Minibinder variants against scallop OMA1

The target was the mitochondrial metalloendopeptidase OMA1 from Pectinidae.

Target sequence: MEQYKDSRLPATHPLYQPLLRVAKRLLIANQDLPILTELKWKLSIVEDSALNAFVLPTGHVFFTTAMLNLIENEDQLAVVFAHEMAHAVCSHAIETLSKSQFLDYCIIFFMTAIWTMIPSDGIAIITQYFMEKVMHYTFTLTFSRELEEEADVVGLEMAAKACYDVREGSVLWKRMMMVRDLTGAKGLEFTSTHPSNEHRVSTMEQLMPKVIDIRDKCDCPKLPDIDPRIRAKVIQKKVENVVIARKAGQNLALVPMVTSTGKIVQPQK

Starting binder: MPAHEIYERVEEVRQYIIDKYGADKLRSLANLENLAGGVFVTIFFGDGSMIDLPVYDEDDVDELYDMVDEALQ

Predicted complex (target, then binder):
Amino acid sequence: MEQYKDSRLPATHPLYQPLLRVAKRLLIANQDLPILTELKWKLSIVEDSALNAFVLPTGHVFFTTAMLNLIENEDQLAVVFAHEMAHAVCSHAIETLSKSQFLDYCIIFFMTAIWTMIPSDGIAIITQYFMEKVMHYTFTLTFSRELEEEADVVGLEMAAKACYDVREGSVLWKRMMMVRDLTGAKGLEFTSTHPSNEHRVSTMEQLMPKVIDIRDKCDCPKLPDIDPRIRAKVIQKKVENVVIARKAGQNLALVPMVTSTGKIVQPQK
Amino acid sequence: MPAHEIYERVEEVRQYIIDKYGADKLRSLANLENLAGGVFVTIFFGDGSMIDLPVYDEDDVDELYDMVDEALQ
């Protein structure tokens, strides 16, 4: 929050309009998720060259201008936005789970208070019990990561229920990986605390038939006939070739090109 | 008006619906804060209908009450 306070775009900035439109559509389509009504959603755009989007547990969603410039259309925006909303939803679930296990800490505290009444030959048993409770609490925090990963899927389902073209989510994640590969990870703060982008793309592709079926059951308009993932795969392979060439000492100017007929042409000297 | 005051007023509208028309008339309520300090409020009713209104000031809160009464009468 404070890191970005001085660089936030004013509320009248036109970049807010597509975010507000997408946010409202997602909220309306997903009213069956009760946590969505518990959060006070808020949007901020931050002028920053880093590719980043994140959400505070309070429902405050942040996008950098660089991230918005990477996003090509509202379908891609909706997938990222829904992904951030799902992170907030999962954080509330994690907090609820932690509260329900607060009784274990009360038990540990109570057992510690009994130590003054227990003979010294029982101290080792109580110490082991206390350490087992600390380990259990640590495993509870590990479950927070697993719930967060499962909630990555929730974002695709939310976008599908709102009738977005969820195939564009795979396209956007591939675009983020291309930026990472061409520039290193420096400008991609978004992935520094998350699972590998390759794993997320693979997971998203495995879920795609299911989420398209969910979309179809919502009486949505037909998906565009041309699958946007086809061109994204072509561009992705071009970027992979550039990265390989750079490791072999070749110049960036040797980037493969795609002709108007779809042929990949190797650069010429 | 500041967003926290808007949220307080919106919660008063939620309770008004429950008190006057019954809890079964309100399905859910969604809030989205506009950075200019207003809040986009969407109310979903039990019959599947909805209203929405950007709330910036007391006049908008009064409008929200009016829209609720019109929808539920």

All structures and binding effects described here were predicted by computation, and none was measured in an experiment.

Design 1 made the edit Y7Q in the binder's first helix, where the tyrosine lay against target K40. Computed binding went down, and the variant could not be placed reliably on the target. Glutamine probably offered the lysine's hydrocarbon stem less surface than a ring did.

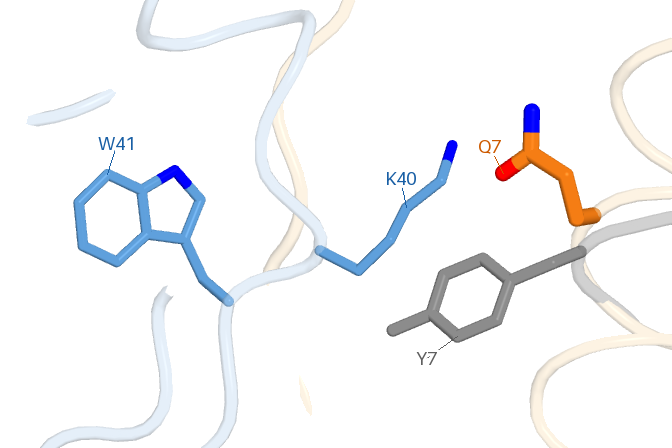
Y7Q overlaid on the earlier pose near target K40 and W41, with the old side chain gray, the new one orange and target residues blue. In every panel, a dashed line is a polar contact in that particular model; the text goes by what most predictions agree on, which may be fewer bonds.

Design 2 applied L29T+E33A to the first strand of the starting binder. L29 grazed target T37, while E33 made a backbone hydrogen bond with target W41 and both rested against and formed a salt bridge with target K42. Predicted affinity was lower. No dependable pose emerged, so the effects of the two smaller side chains could not be separated.

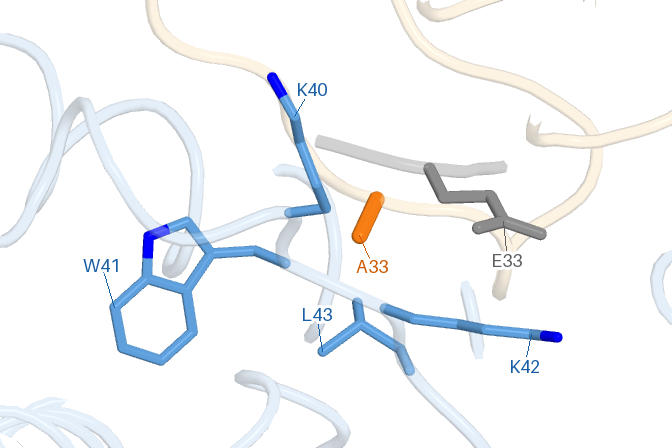
E33A overlaid on the earlier pose, beside target K40, W41, K42 and L43.

Design 3 tried F44L in the second strand, where the phenylalanine contacted target I28 and Q31. It underperformed the starting binder in silico. Its placement was uncertain, but leucine may have covered this patch less well than the flat ring.

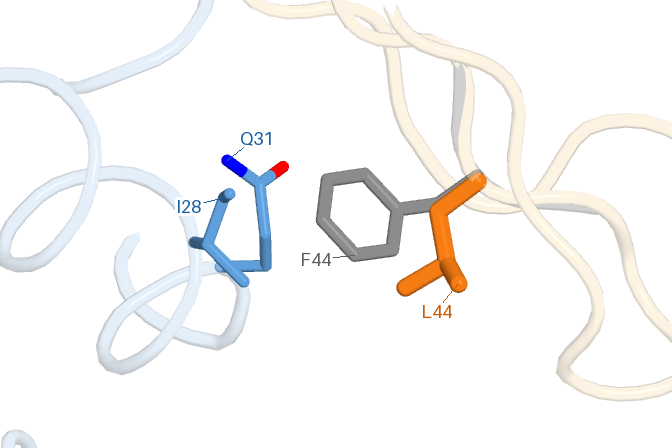
F44L overlaid on the earlier pose, with target I28 and Q31.

Design 4 introduced L35P in a binder loop, where the leucine touched target A11, Y16, K42 and L43. The result was a large predicted gain, making this the best design so far. Proline stayed against target A11 and Y16 and exchanged K42 and L43 for L20. Elsewhere, binder S28 met target T37, and binder D52 stopped packing against target K24. The proline ring probably stiffened the loop in a shape suited to this largely nonpolar surface.

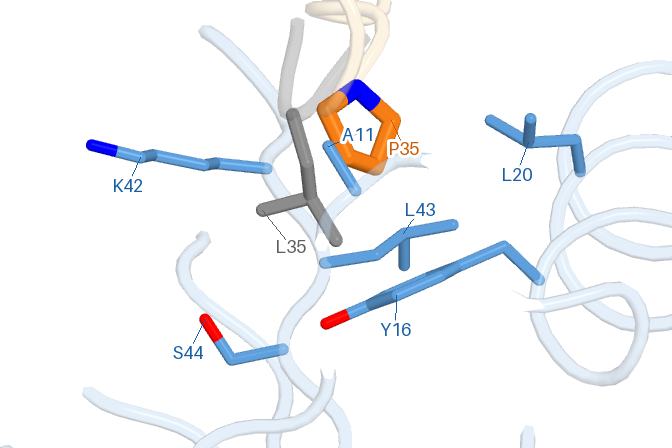
L35P among target A11, Y16, L20, K42 and L43.

Design 5 added F40L to the L35P binder, replacing a second-strand ring that lay on target L20 and K24. Computed binding was about the same, and the edit was dropped. Leucine kept only the K24 contact, suggesting that reaching target L20 from here mattered little.

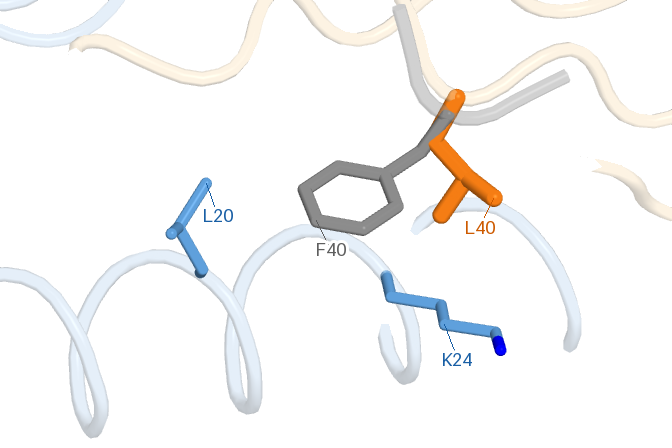
F40L next to target L20 and K24.

Design 6 combined R27Q+A36I. Binder R27 had skimmed target Q31 and D32, and binder A36 had just reached target A11. Predicted affinity hardly moved, so neither edit was kept. The glutamine remained marginal, the isoleucine settled against target A11 and T12, and binder S28 hydrogen-bonded to the backbone of target Q31. These added contacts brought no evident benefit.

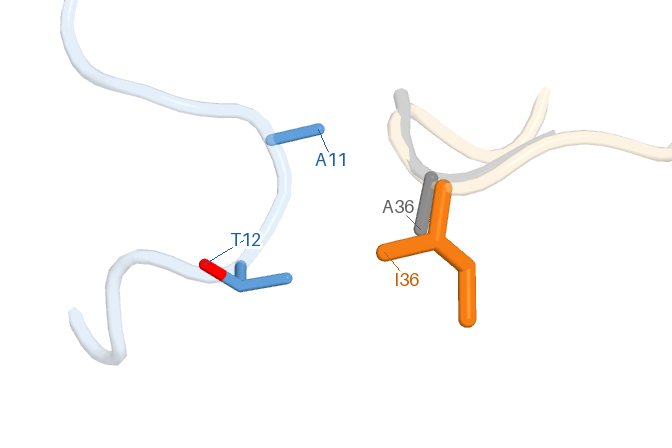
A36I beside target A11 and T12.

Design 7 carried R27L+F44T, changing the same peripheral arginine and the ring over target I28 and Q31. The pair was predicted to diminish binding relative to design 4. The leucine found no lasting contact, while the threonine left target I28 and hydrogen-bonded to target Q31, as did binder S28. Binder L32 also lost target L43, and binder F40 lost target L20. The polar contacts probably failed to repay the lost nonpolar packing, although neither edit was tested alone.

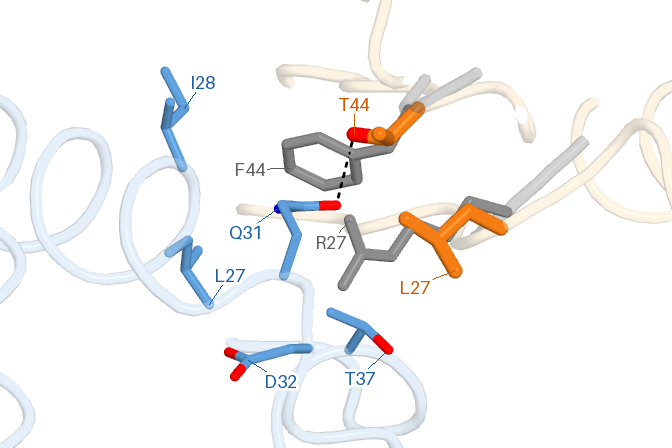
R27L+F44T with target I28, Q31, D32 and T37.

Design 8 used P35I+F44T, replacing the proline on target A11, Y16 and L20 along with the ring on target I28 and Q31. Computed binding went down sharply, and no reliable bound arrangement was found. The drop exceeded that of design 7, which shared F44T, hinting that removing the proline added to the cost.

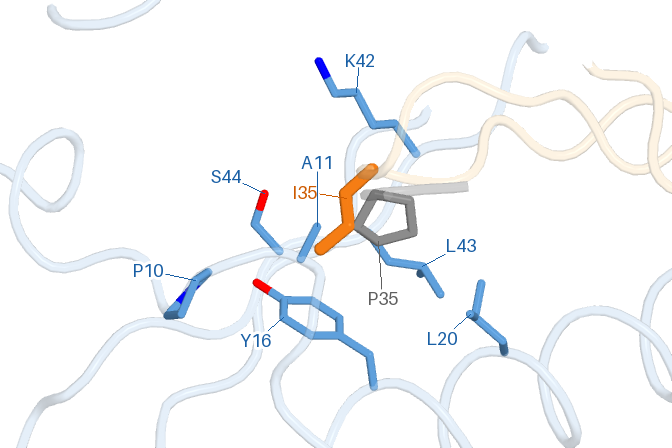
P35I near target A11, Y16, L20 and L43.

Design 9 tested F40M at the phenylalanine contacting target L20 and K24. It performed about as well as design 4 in silico and was set aside. Methionine only brushed K24. As with leucine, the result suggested that an aromatic ring was dispensable here.

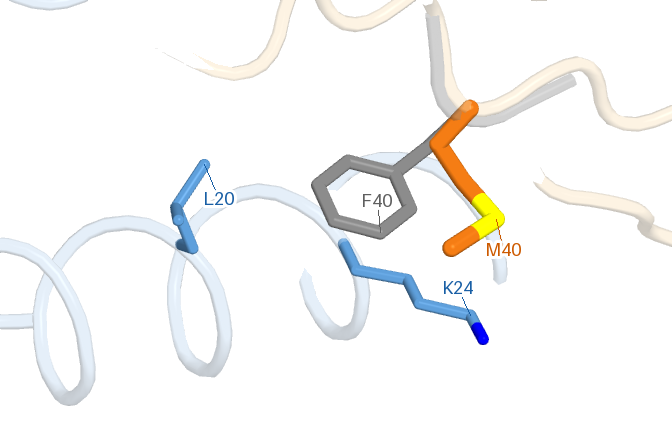
F40M with target L20 and K24.

Design 10 exchanged aromatics through Y7W+F44Y, at the binder positions touching target K40 and target I28 and Q31, respectively. This gave a predicted loss. Tryptophan still lay on K40, but the new tyrosine held Q31 without I28. Binder A30 gained target T37, and binder F40 lost target L20. The added hydroxyl may have drawn the ring away from target I28, though the bulkier tryptophan could also have contributed.

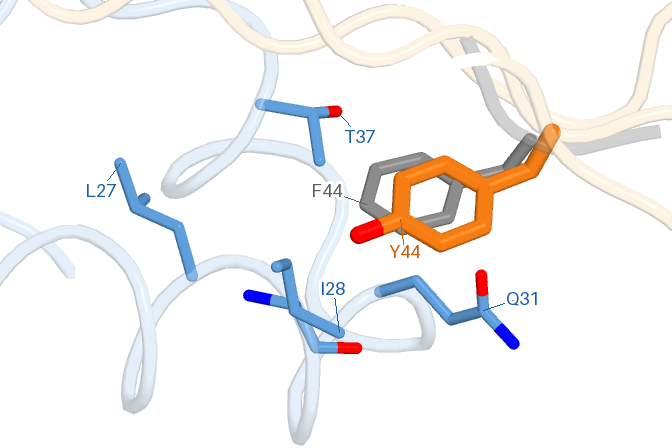
F44Y among target L27, I28, Q31 and T37.

Design 11 paired P35I+M50L, altering the proline on target A11, Y16 and L20 and a third-strand methionine on target I28. Predicted affinity was far lower than for design 4, and the complex had no trustworthy pose. Both designs containing P35I had fallen steeply, consistent with the loop needing proline's constrained backbone more than hydrophobic bulk, although each carried another edit.

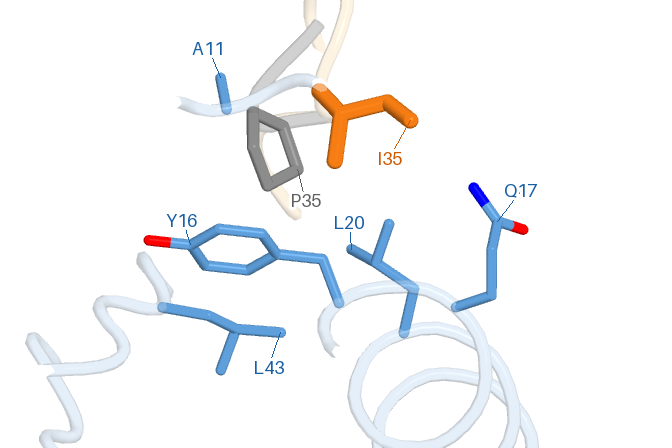
P35I with target A11, Y16, Q17 and L20.

Design 12 made L29I+M50Y on design 4, where the leucine lightly touched target T37 and the methionine rested on target I28. Computed binding went up, and this became the best design so far. Both new residues kept their predecessors' contacts. Binder R27 gained a hydrogen bond to target Q31, binder A30 met target T37, and the salt bridge from binder D52 to target K24 disappeared. Tyrosine may have covered I28 more fully, and beta-branched isoleucine may have steadied the strand, but the credit could not be divided.

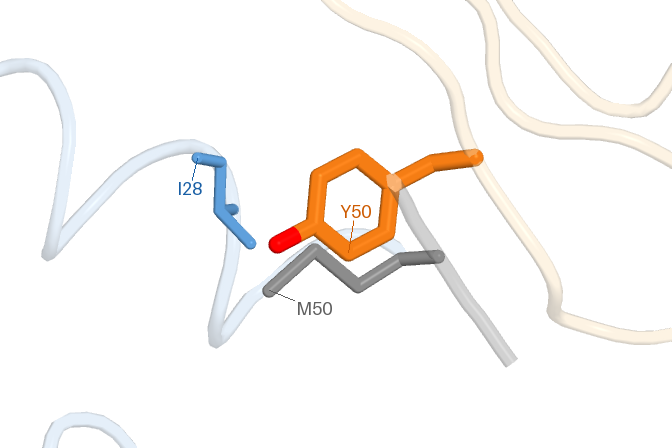
M50Y beside target I28.

Design 13 added N31L+E33D to design 12. Both old residues made backbone hydrogen bonds with target W41, and the glutamate also lay along target K42 and paired with its charge. Predicted affinity was essentially unchanged, and design 12 was retained. The backbone bonds survived, and the leucine reached target K40. The shorter aspartate touched K42 without a salt bridge, and binder A30 lost target T37. The strand pairing apparently tolerated these side chains.

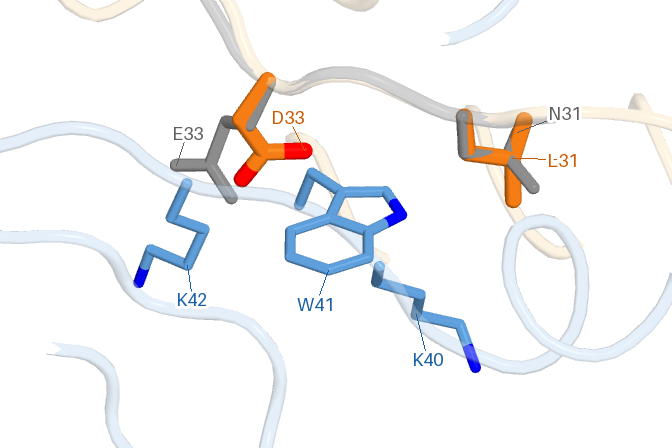
N31L+E33D along target K40, W41 and K42.

Design 14 tried N31L+T42I, changing the asparagine paired with target W41 and a second-strand threonine that scarcely reached target I28. It outperformed design 12 in silico and became the best design so far. The leucine preserved the backbone bond, and the isoleucine nestled against target L27 and I28. Binder A30 lost target T37, and binder E33 lost its salt bridge to target K42. Since N31L had brought no gain alongside E33D, isoleucine's nonpolar fit to the target helix was the likelier cause, though it was not isolated.

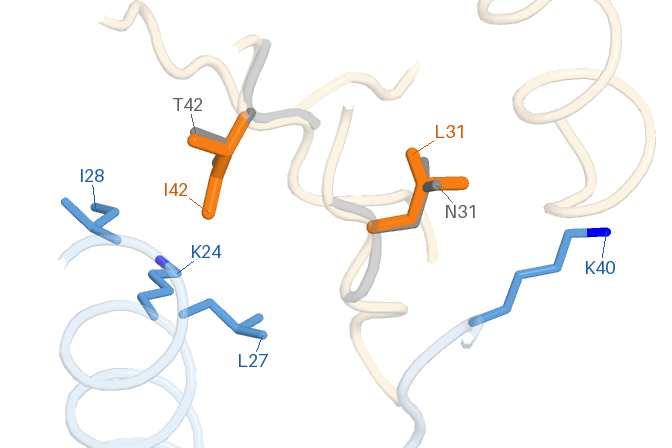
N31L+T42I with target K24, L27, I28 and K40.

Design 15 put Y50H into design 14, at the tyrosine lying on target I28. Computed binding held roughly level, and the edit was not carried forward. Histidine kept the contact, so a smaller, more polar ring seemed sufficient.

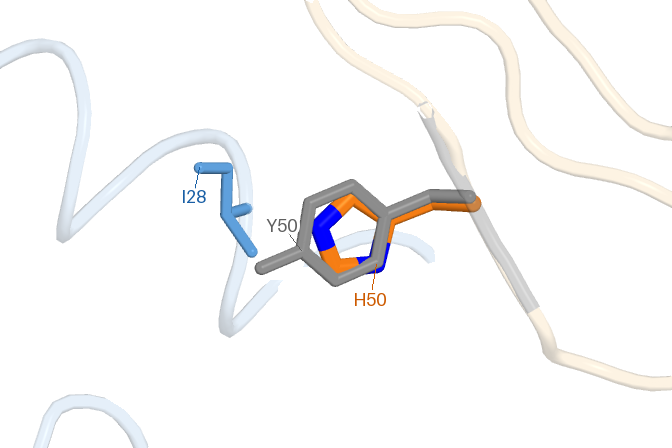
Y50H next to target I28.

The best design overall was design 14, carrying L29I+N31L+L35P+T42I+M50Y. Its predicted affinity was far higher than that of the starting binder, and its interface was modelled with confidence.

Final binder: MPAHEIYERVEEVRQYIIDKYGADKLRSIALLENPAGGVFVIIFFGDGSYIDLPVYDEDDVDELYDMVDEALQ

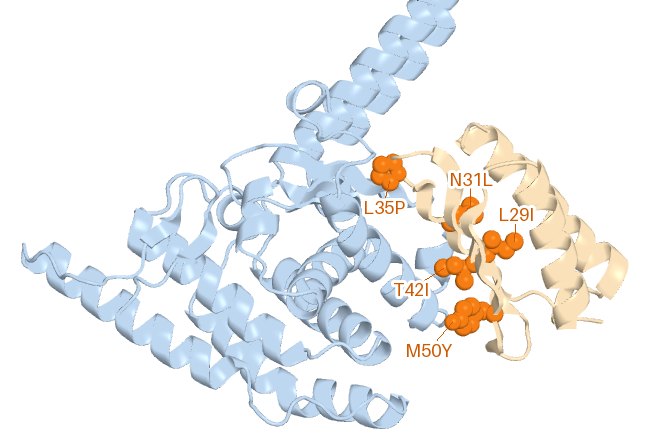
The final complex, with the target pale blue, the binder pale orange and side chains that differ from the start as orange spheres.

The predictions favored a binder strand paired with target W41 through the backbones of positions 31 and 33, flanked by nonpolar packing. Binder L32, never varied, lay among target L20, A23, K24, W41 and L43. The clearest preference was for proline at binder position 35, against target A11, Y16 and L20. Around target I28, the favored binder had phenylalanine at 44, isoleucine at 42 and tyrosine or histidine at 50, though the gains at 42 and 50 came from paired edits. Tyrosine remained the preferred residue at binder position 7, facing target K40.

Binder position 40 tolerated leucine or methionine, and the salt bridges to target K24 and K42 appeared dispensable. The predictions argued against replacing binder P35, putting glutamine at 7, combining L29T+E33A, or exchanging F44 for a smaller or more polar side chain.